The binder covers a surface of 6-carboxy-5,6,7,8-tetrahydropterin synthase, from the Terrabacteria group, that is made of helices and neighboring loops and carries both nonpolar and charged side chains. The binder is a nanobody, with three binding loops called CDR1, CDR2 and CDR3.

Target sequence: MYQLVVQVSFCGAHFLRDYEGPCANLHGHNYRVEARVSGSQLDGSGMLVDFKRVKQLLEDIVCPFDHRVTNEVPPFDEMNPTAENMARFVYGRLTEAVRPLGLKVDSVGIWETEKYGAFYSPGE

Starting nanobody: EVQLVESGGGLVQAGESLRLSCAASGSIFLAIEVGWYRQPPGKQREGVAAIDAFDEITYAESVKGRFAISKANAKNTVYLQMNSLRPEDTAVYYCKVRLRGRDYWGQGTQVTVSS

Here is the predicted structure of the unmutated complex.
């Protein structure tokens, strides 16, 4: 079993609905998105998959949020754009995207700052 | 602004299968929910199956184990595989997509199951 780690970034702003703290006000983040992807078969070059291919898939998934107010971009127009919800959303979309490659997404992480991030992975 | 077109309905005998398709005119990649509803003759429209933004699937109790919903975001298409069909499954089946705070509905496709 081999695991690759791929990271991408995007810039966005958001606020939390029905919340009683500073995050209820519009604020911005330089998001860092991390995906861990695994598989067991290497190709003829000894790679599980080209990192650039997974990076491009992840970039395509987060592209709608880049330079946007996340609260205006579905599905976060109808749910709070918390790091937790975003991690789970990206997890599901990346899982669909890598399935034809014979790969599994182990986790997705969203950091809103360099110190604070949320990860999603399926339960056992 | 999203148009939905269902296909795959028809007349079948009890125990047979059908697969419905719903083609969307726009991207459903960001939809908060996609699903299937049905309206049996003389009854109100009822939910059949749905996939939410987290890919969680729900089914009406009457179809669990017989129906399977799926979607292909790259093809902007939602599917409903209907197995072990029964006469009570007779209805007009509608595709629904919720996107940007609005519900979009297809025109419906008739499914008739004879005994």

Structures and outcomes alike are computed by a prediction model, with nothing measured in a lab. Residues are numbered sequentially along each chain, not by an antibody scheme. Each step mutates the running best, initially the starting nanobody, and is compared with it.

## Step 1: Position 98

Problem: What follows from mutating the binder's arginine 98 to histidine, in CDR3?

Solution: Predicted affinity decreases, so Arg98 stays. The arginine lies against the target's Glu78 and forms a salt bridge with it, whereas the variant cannot be placed reliably. Histidine is shorter and mostly uncharged, so it probably cannot maintain that pairing.

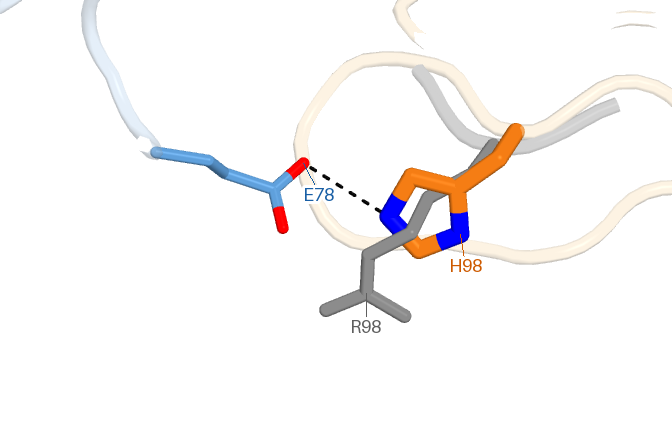
Arginine 98 to histidine beside the target's Glu78, with the old side chain gray, the new one orange and the target blue. Each close-up shows one of several predicted models, with close polar atoms joined by dashes; the text goes by what most predictions agree on, which may be fewer bonds.

## Step 2: Position 29

Problem: In CDR1, how does phenylalanine 29 to tyrosine fare?

Solution: The modelled interaction gets weaker, and the mutation is dropped. The binder's Phe29 rests against the target's Ile61 and Arg93, with a backbone hydrogen bond to the latter. Tyrosine's contacts are uncertain, but its added hydroxyl may be poorly accommodated near nonpolar Ile61.

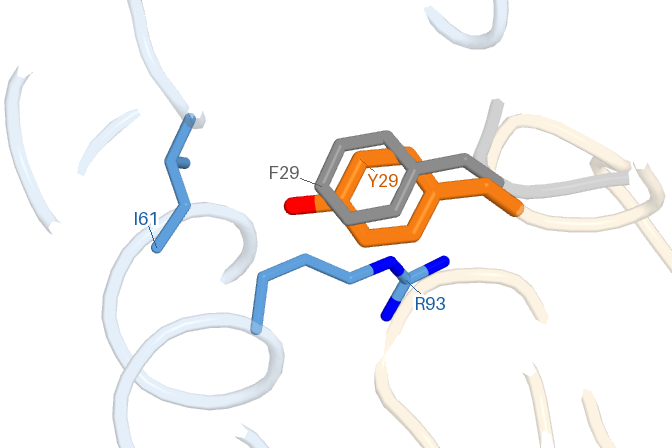
Phenylalanine 29 to tyrosine, with the target's Ile61 and Arg93.

## Step 3: Position 54

Problem: What is the effect of phenylalanine 54 to leucine, in CDR2?

Solution: Predicted affinity increases, and Leu54 enters the running best. Like phenylalanine, leucine nestles among the target's Met79, Asn85, Arg88 and Phe89, and it adds a backbone hydrogen bond to Arg88. A smaller side chain that is still nonpolar may let the loop settle more closely.

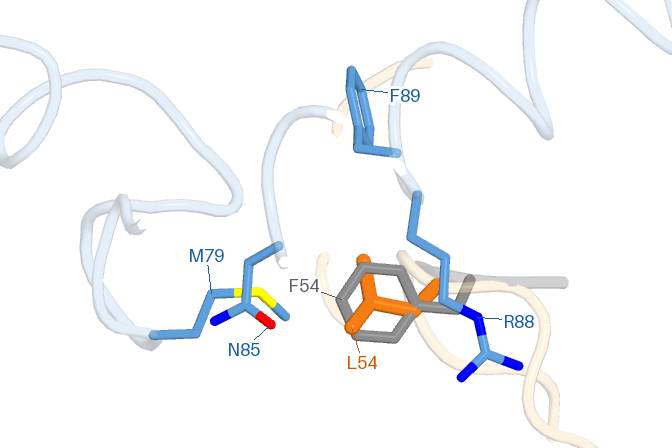
Phenylalanine 54 to leucine, among the target's Met79, Asn85, Arg88 and Phe89.

## Step 4: Position 54

Problem: At the same site, what does leucine 54 to tryptophan do?

Solution: It brings a large predicted loss, and leucine is kept. No dependable binding arrangement emerges for the variant. The double ring is probably too bulky for the space leucine occupies between the target's Met79, Asn85, Arg88 and Phe89.

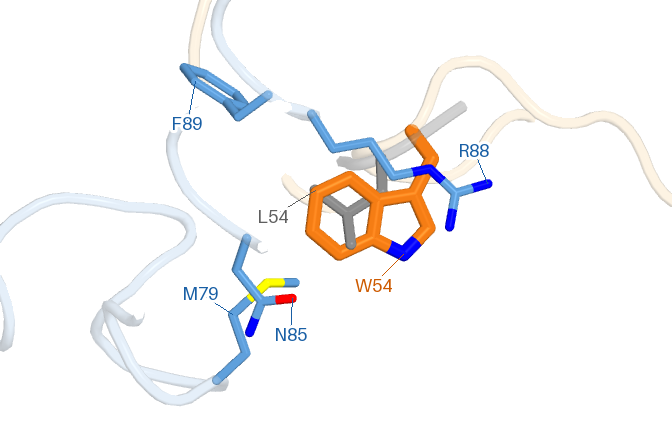
Leucine 54 to tryptophan, with the target's Met79, Asn85, Arg88 and Phe89.

## Step 5: Position 53

Problem: Next door in CDR2, how does alanine 53 to phenylalanine turn out?

Solution: Predicted affinity falls sharply, so Ala53 remains. Its methyl group sits against the target's Pro75. The variant's placement is unresolved, but a phenyl ring plausibly needs more room than this close approach allows.

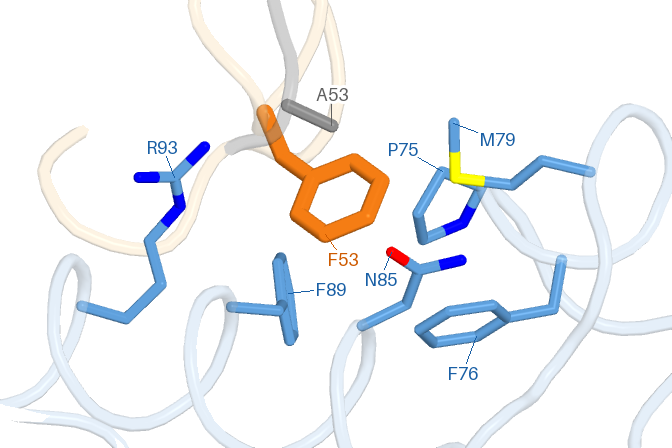
Alanine 53 to phenylalanine, with target residues including Pro75, Phe76, Met79 and Phe89.

## Step 6: Position 53

Problem: What about alanine 53 to proline?

Solution: This mutation is computed to be strongly unfavorable and is set aside. Alanine's contact with the target's Pro75 has no trustworthy counterpart in the variant. Although compact, proline restricts the backbone and removes its amide hydrogen, which could distort CDR2.

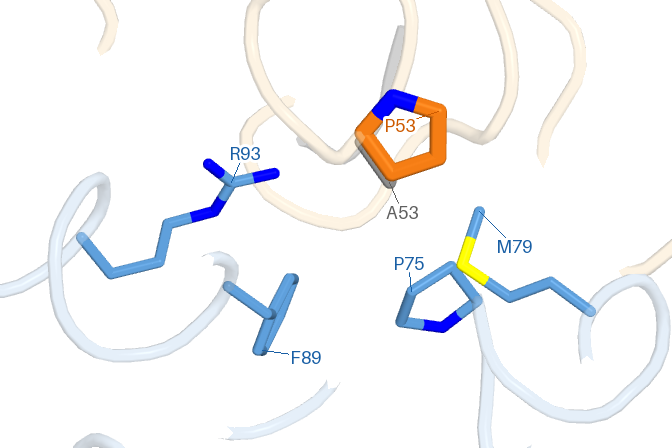
Alanine 53 to proline, near the target's Pro75, Met79, Phe89 and Arg93.

## Step 7: Position 53

Problem: How does the design respond to alanine 53 to valine?

Solution: The modelled interaction gets much weaker, and alanine is retained. Valine adds just two methyl groups, yet the binder's position becomes uncertain. Taken together, the three replacements suggest that the spot beside the target's Pro75 has little room beyond alanine.

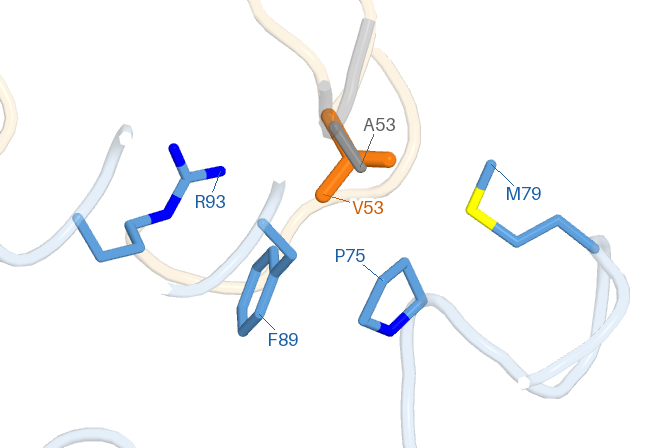
Alanine 53 to valine, near the target's Pro75, Met79, Phe89 and Arg93.

## Step 8: Positions 29 and 32

Problem: What happens when CDR1 receives both phenylalanine 29 to methionine and isoleucine 32 to threonine?

Solution: Predicted affinity falls, and neither mutation is kept. The binder's Met29 preserves the contact and backbone hydrogen bond with the target's Arg93 but loses Ile61. The binder's Thr32 still meets the target's Pro75 and Glu78, gaining a hydrogen bond to Glu78 while losing Met79. Reduced nonpolar contact may outweigh the new bond, though the two mutations' effects cannot be separated.

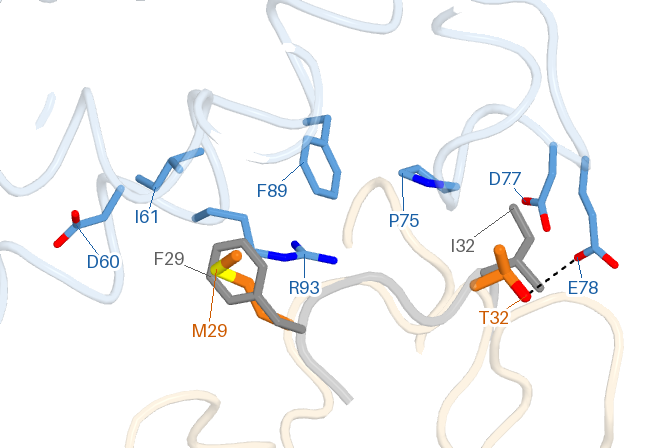
Phenylalanine 29 to methionine and isoleucine 32 to threonine, with target residues including Ile61, Pro75, Glu78 and Arg93.

## Step 9: Position 99

Problem: In CDR3, what comes of leucine 99 to proline?

Solution: The result is a large predicted loss, so Leu99 stays. Leucine leans on the target's Pro74, while the variant has no reliable placement. Proline may both shorten that nonpolar reach and bend the loop.

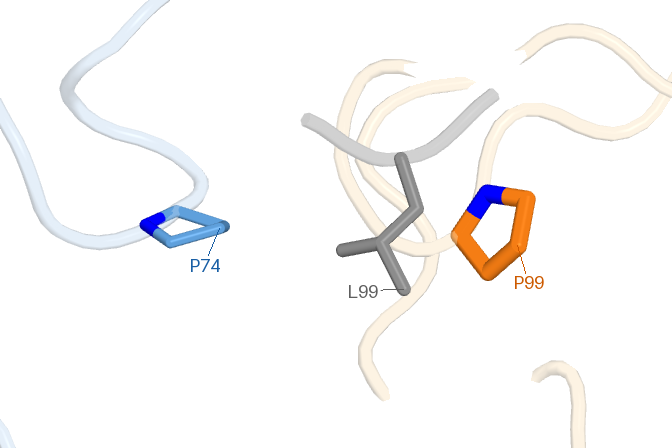
Leucine 99 to proline, beside the target's Pro74.

## Step 10: Position 54

Problem: Back in CDR2, how does leucine 54 to isoleucine fare?

Solution: Predicted affinity decreases steeply, and leucine remains. The variant's contacts cannot be read with confidence. The two residues are the same size, so shape is the likely cause: branching next to the backbone could disturb the fit against the target's Met79 and Phe89, or the hydrogen bond to its Arg88.

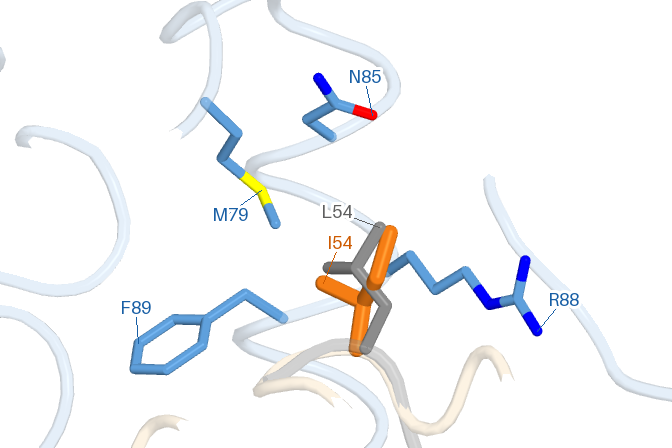
Leucine 54 to isoleucine, among the target's Met79, Asn85, Arg88 and Phe89.

## Step 11: Position 98

Problem: What does arginine 98 to tyrosine do in CDR3?

Solution: The modelled interaction gets far weaker, and arginine is kept. The variant yields no dependable complex. Tyrosine, like histidine, lacks a steady positive charge, which supports the inference that the salt bridge to the target's Glu78 matters.

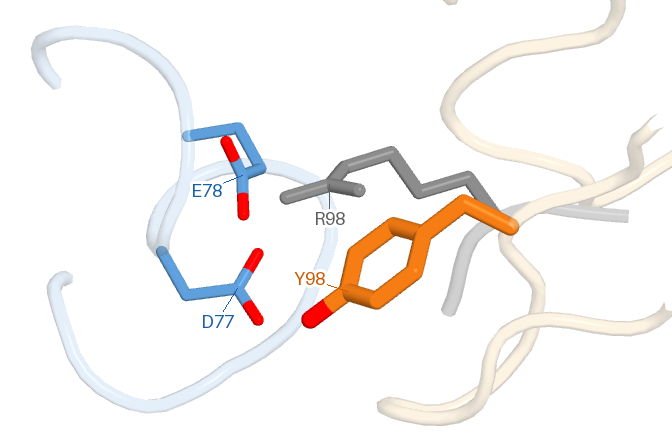
Arginine 98 to tyrosine, with the target's Asp77 and Glu78.

## Step 12: Position 101

Problem: Further along CDR3, what follows from glycine 101 to threonine?

Solution: Predicted affinity falls a long way, leaving the running best unchanged. Glycine only grazes the target's Asp77 and Glu78, and the variant's placement is doubtful, so contacts do not explain the result. Threonine's branched side chain might not suit the loop's shape.

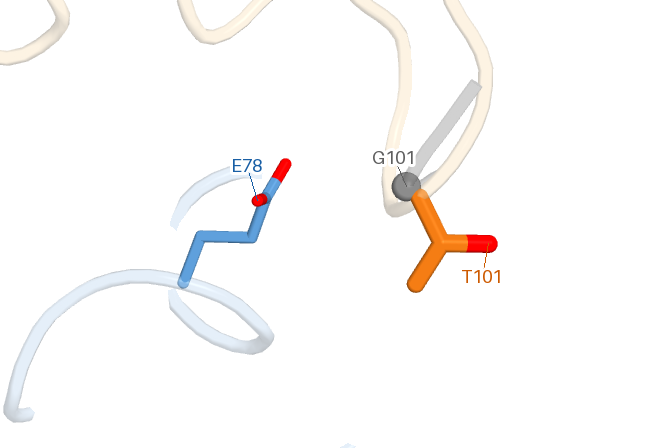
Glycine 101 to threonine, overlaid on the earlier design's pose, beside the target's Glu78.

## Step 13: Position 55

Problem: How does aspartate 55 to isoleucine, in CDR2, turn out?

Solution: It is computed to be highly unfavorable, so Asp55 stays. Aspartate forms a salt bridge with the target's Arg93. The variant's arrangement is unclear, but isoleucine cannot supply that charge, and losing the pairing is a likely cause.

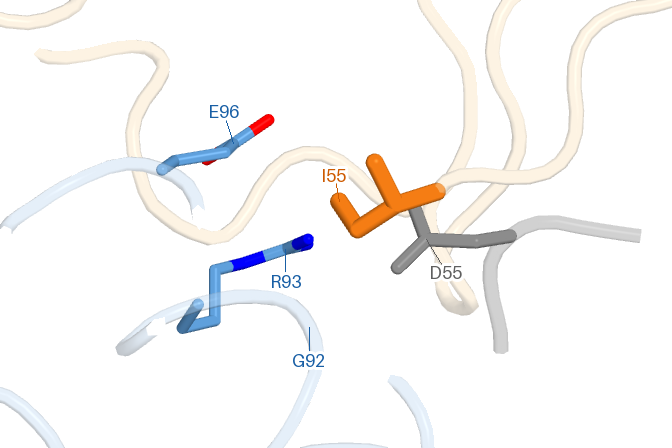
Aspartate 55 to isoleucine, near the target's Gly92, Arg93 and Glu96.

## Step 14: Position 101

Problem: What is the effect of glycine 101 to methionine, in CDR3?

Solution: Predicted affinity decreases greatly, and the mutation is discarded. Glycine's faint contact with the target's Asp77 and Glu78 gives way to an unresolved interface. Methionine may cost the loop some freedom while offering these acidic residues no complementary charge.

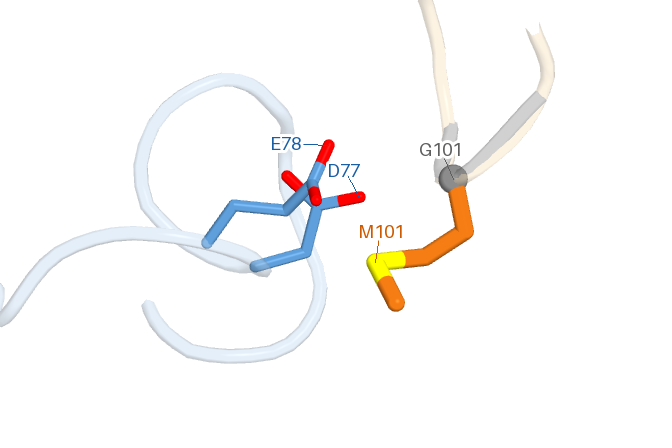
Glycine 101 to methionine, overlaid on the earlier design's pose, with the target's Asp77 and Glu78.

## Step 15: Position 54

Problem: In CDR2, what comes of leucine 54 to proline?

Solution: There is a large predicted loss, so leucine is retained. The variant cannot be positioned with any certainty. Proline probably fills the space by the target's Met79 and Phe89 poorly, and may reshape the backbone that hydrogen bonds to its Arg88.

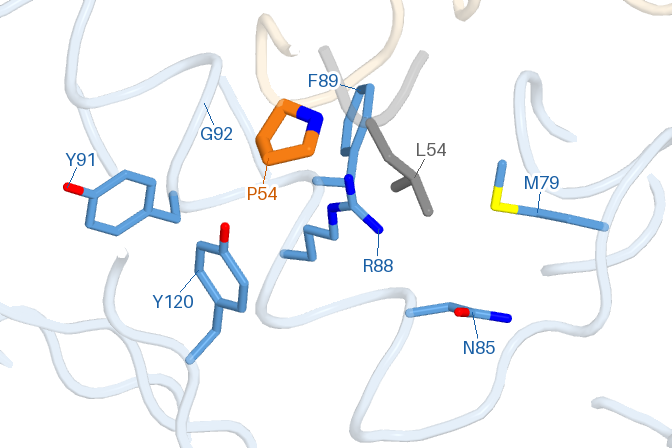
Leucine 54 to proline, with target residues including Met79, Asn85, Arg88 and Phe89.

## Step 16: Positions 56 and 101

Problem: What happens when glutamate 56 to aspartate, in CDR2, accompanies glycine 101 to arginine, in CDR3?

Solution: Predicted affinity rises sharply, and both mutations join the running best. The binder's shorter Asp56 keeps the salt bridge to the target's Arg88 but no longer lies against that residue. The binder's Arg101 presses against the target's Asp77 and Glu78, which glycine hardly reaches, and the binder's Ala53 gains contact with the target's Phe89.

A positive side chain suits this acidic patch, which could explain the contrast with threonine and methionine. Neither mutation is tested alone, however, so the predicted gain belongs to the pair.

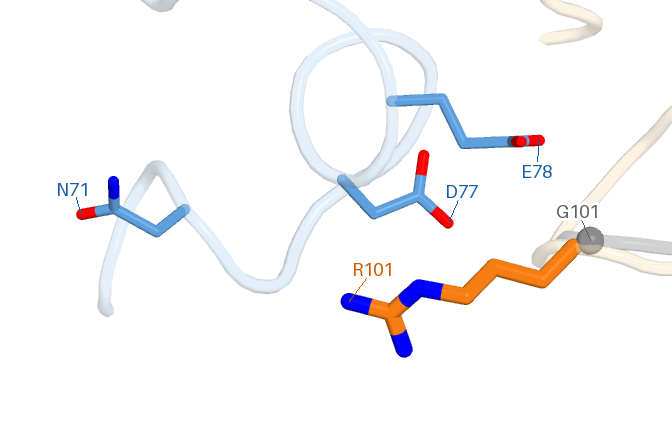
Glycine 101 to arginine, with the target's Asn71, Asp77 and Glu78.

## Step 17: Position 29

Problem: In CDR1, how does phenylalanine 29 to tryptophan fare?

Solution: The modelled interaction gets stronger, and Trp29 is carried forward. It keeps the contacts with the target's Ile61 and Arg93, including the backbone hydrogen bond, and extends to the target's Pro64 and Phe89. Meanwhile, the binder's Ala53 loses its contact with Phe89. The broader ring probably covers this nonpolar patch more fully than phenylalanine or methionine, without presenting tyrosine's hydroxyl.

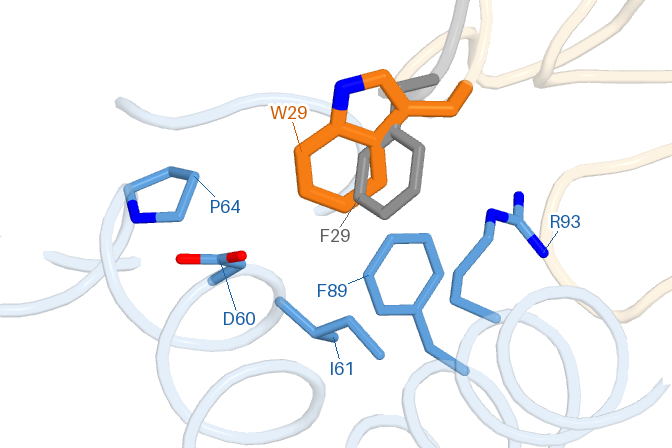
Phenylalanine 29 to tryptophan, with the target's Asp60, Ile61, Pro64, Phe89 and Arg93.

## The resulting design

The overall best combines phenylalanine 29 to tryptophan, phenylalanine 54 to leucine, glutamate 56 to aspartate and glycine 101 to arginine. Its interface is confidently modelled, and its predicted affinity is far above that of the starting nanobody.

Final nanobody: EVQLVESGGGLVQAGESLRLSCAASGSIWLAIEVGWYRQPPGKQREGVAAIDALDDITYAESVKGRFAISKANAKNTVYLQMNSLRPEDTAVYYCKVRLRRRDYWGQGTQVTVSS

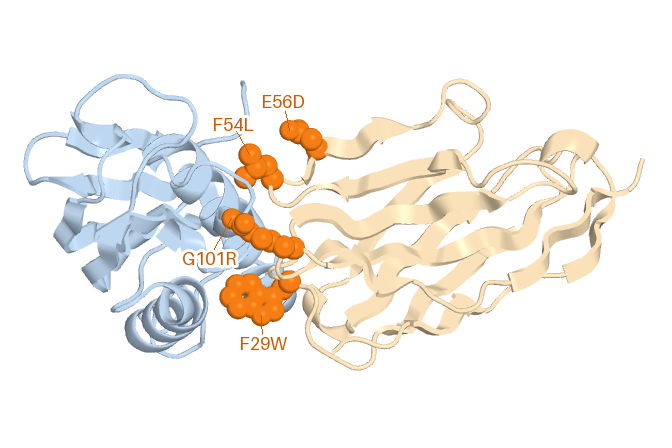
The whole final complex, with the target pale blue, the binder pale orange and the side chains that differ from the start as orange spheres.

## What this target wants

The predictions favor closely fitted nonpolar contacts. Binder position 29 suits a broad aromatic ring spanning the target's Ile61, Pro64 and Phe89. Position 54 suits leucine, set against the target's Met79, Arg88 and Phe89, while position 53 does best as a small alanine. The binder's Leu30, Ile32 and Leu99 extend the nonpolar contact over the target's Pro74 and Pro75, although Leu30 is never varied and Ile32 never alone.

Around these contacts, the predictions favor complementary charges. Aspartates at binder positions 55 and 56 pair with the target's Arg93 and Arg88, and arginines at binder positions 98 and 101 face the acidic patch of the target's Asp77 and Glu78. The support for the binder's Asp56 and Arg101 comes only from their combination.

The changes to avoid, as computed, are anything larger than alanine at 53; aromatic rings or isoleucine at 54; proline at 53, 54 or 99; tyrosine at 29; threonine or methionine at 101; and removal of the charge at 55 or 98.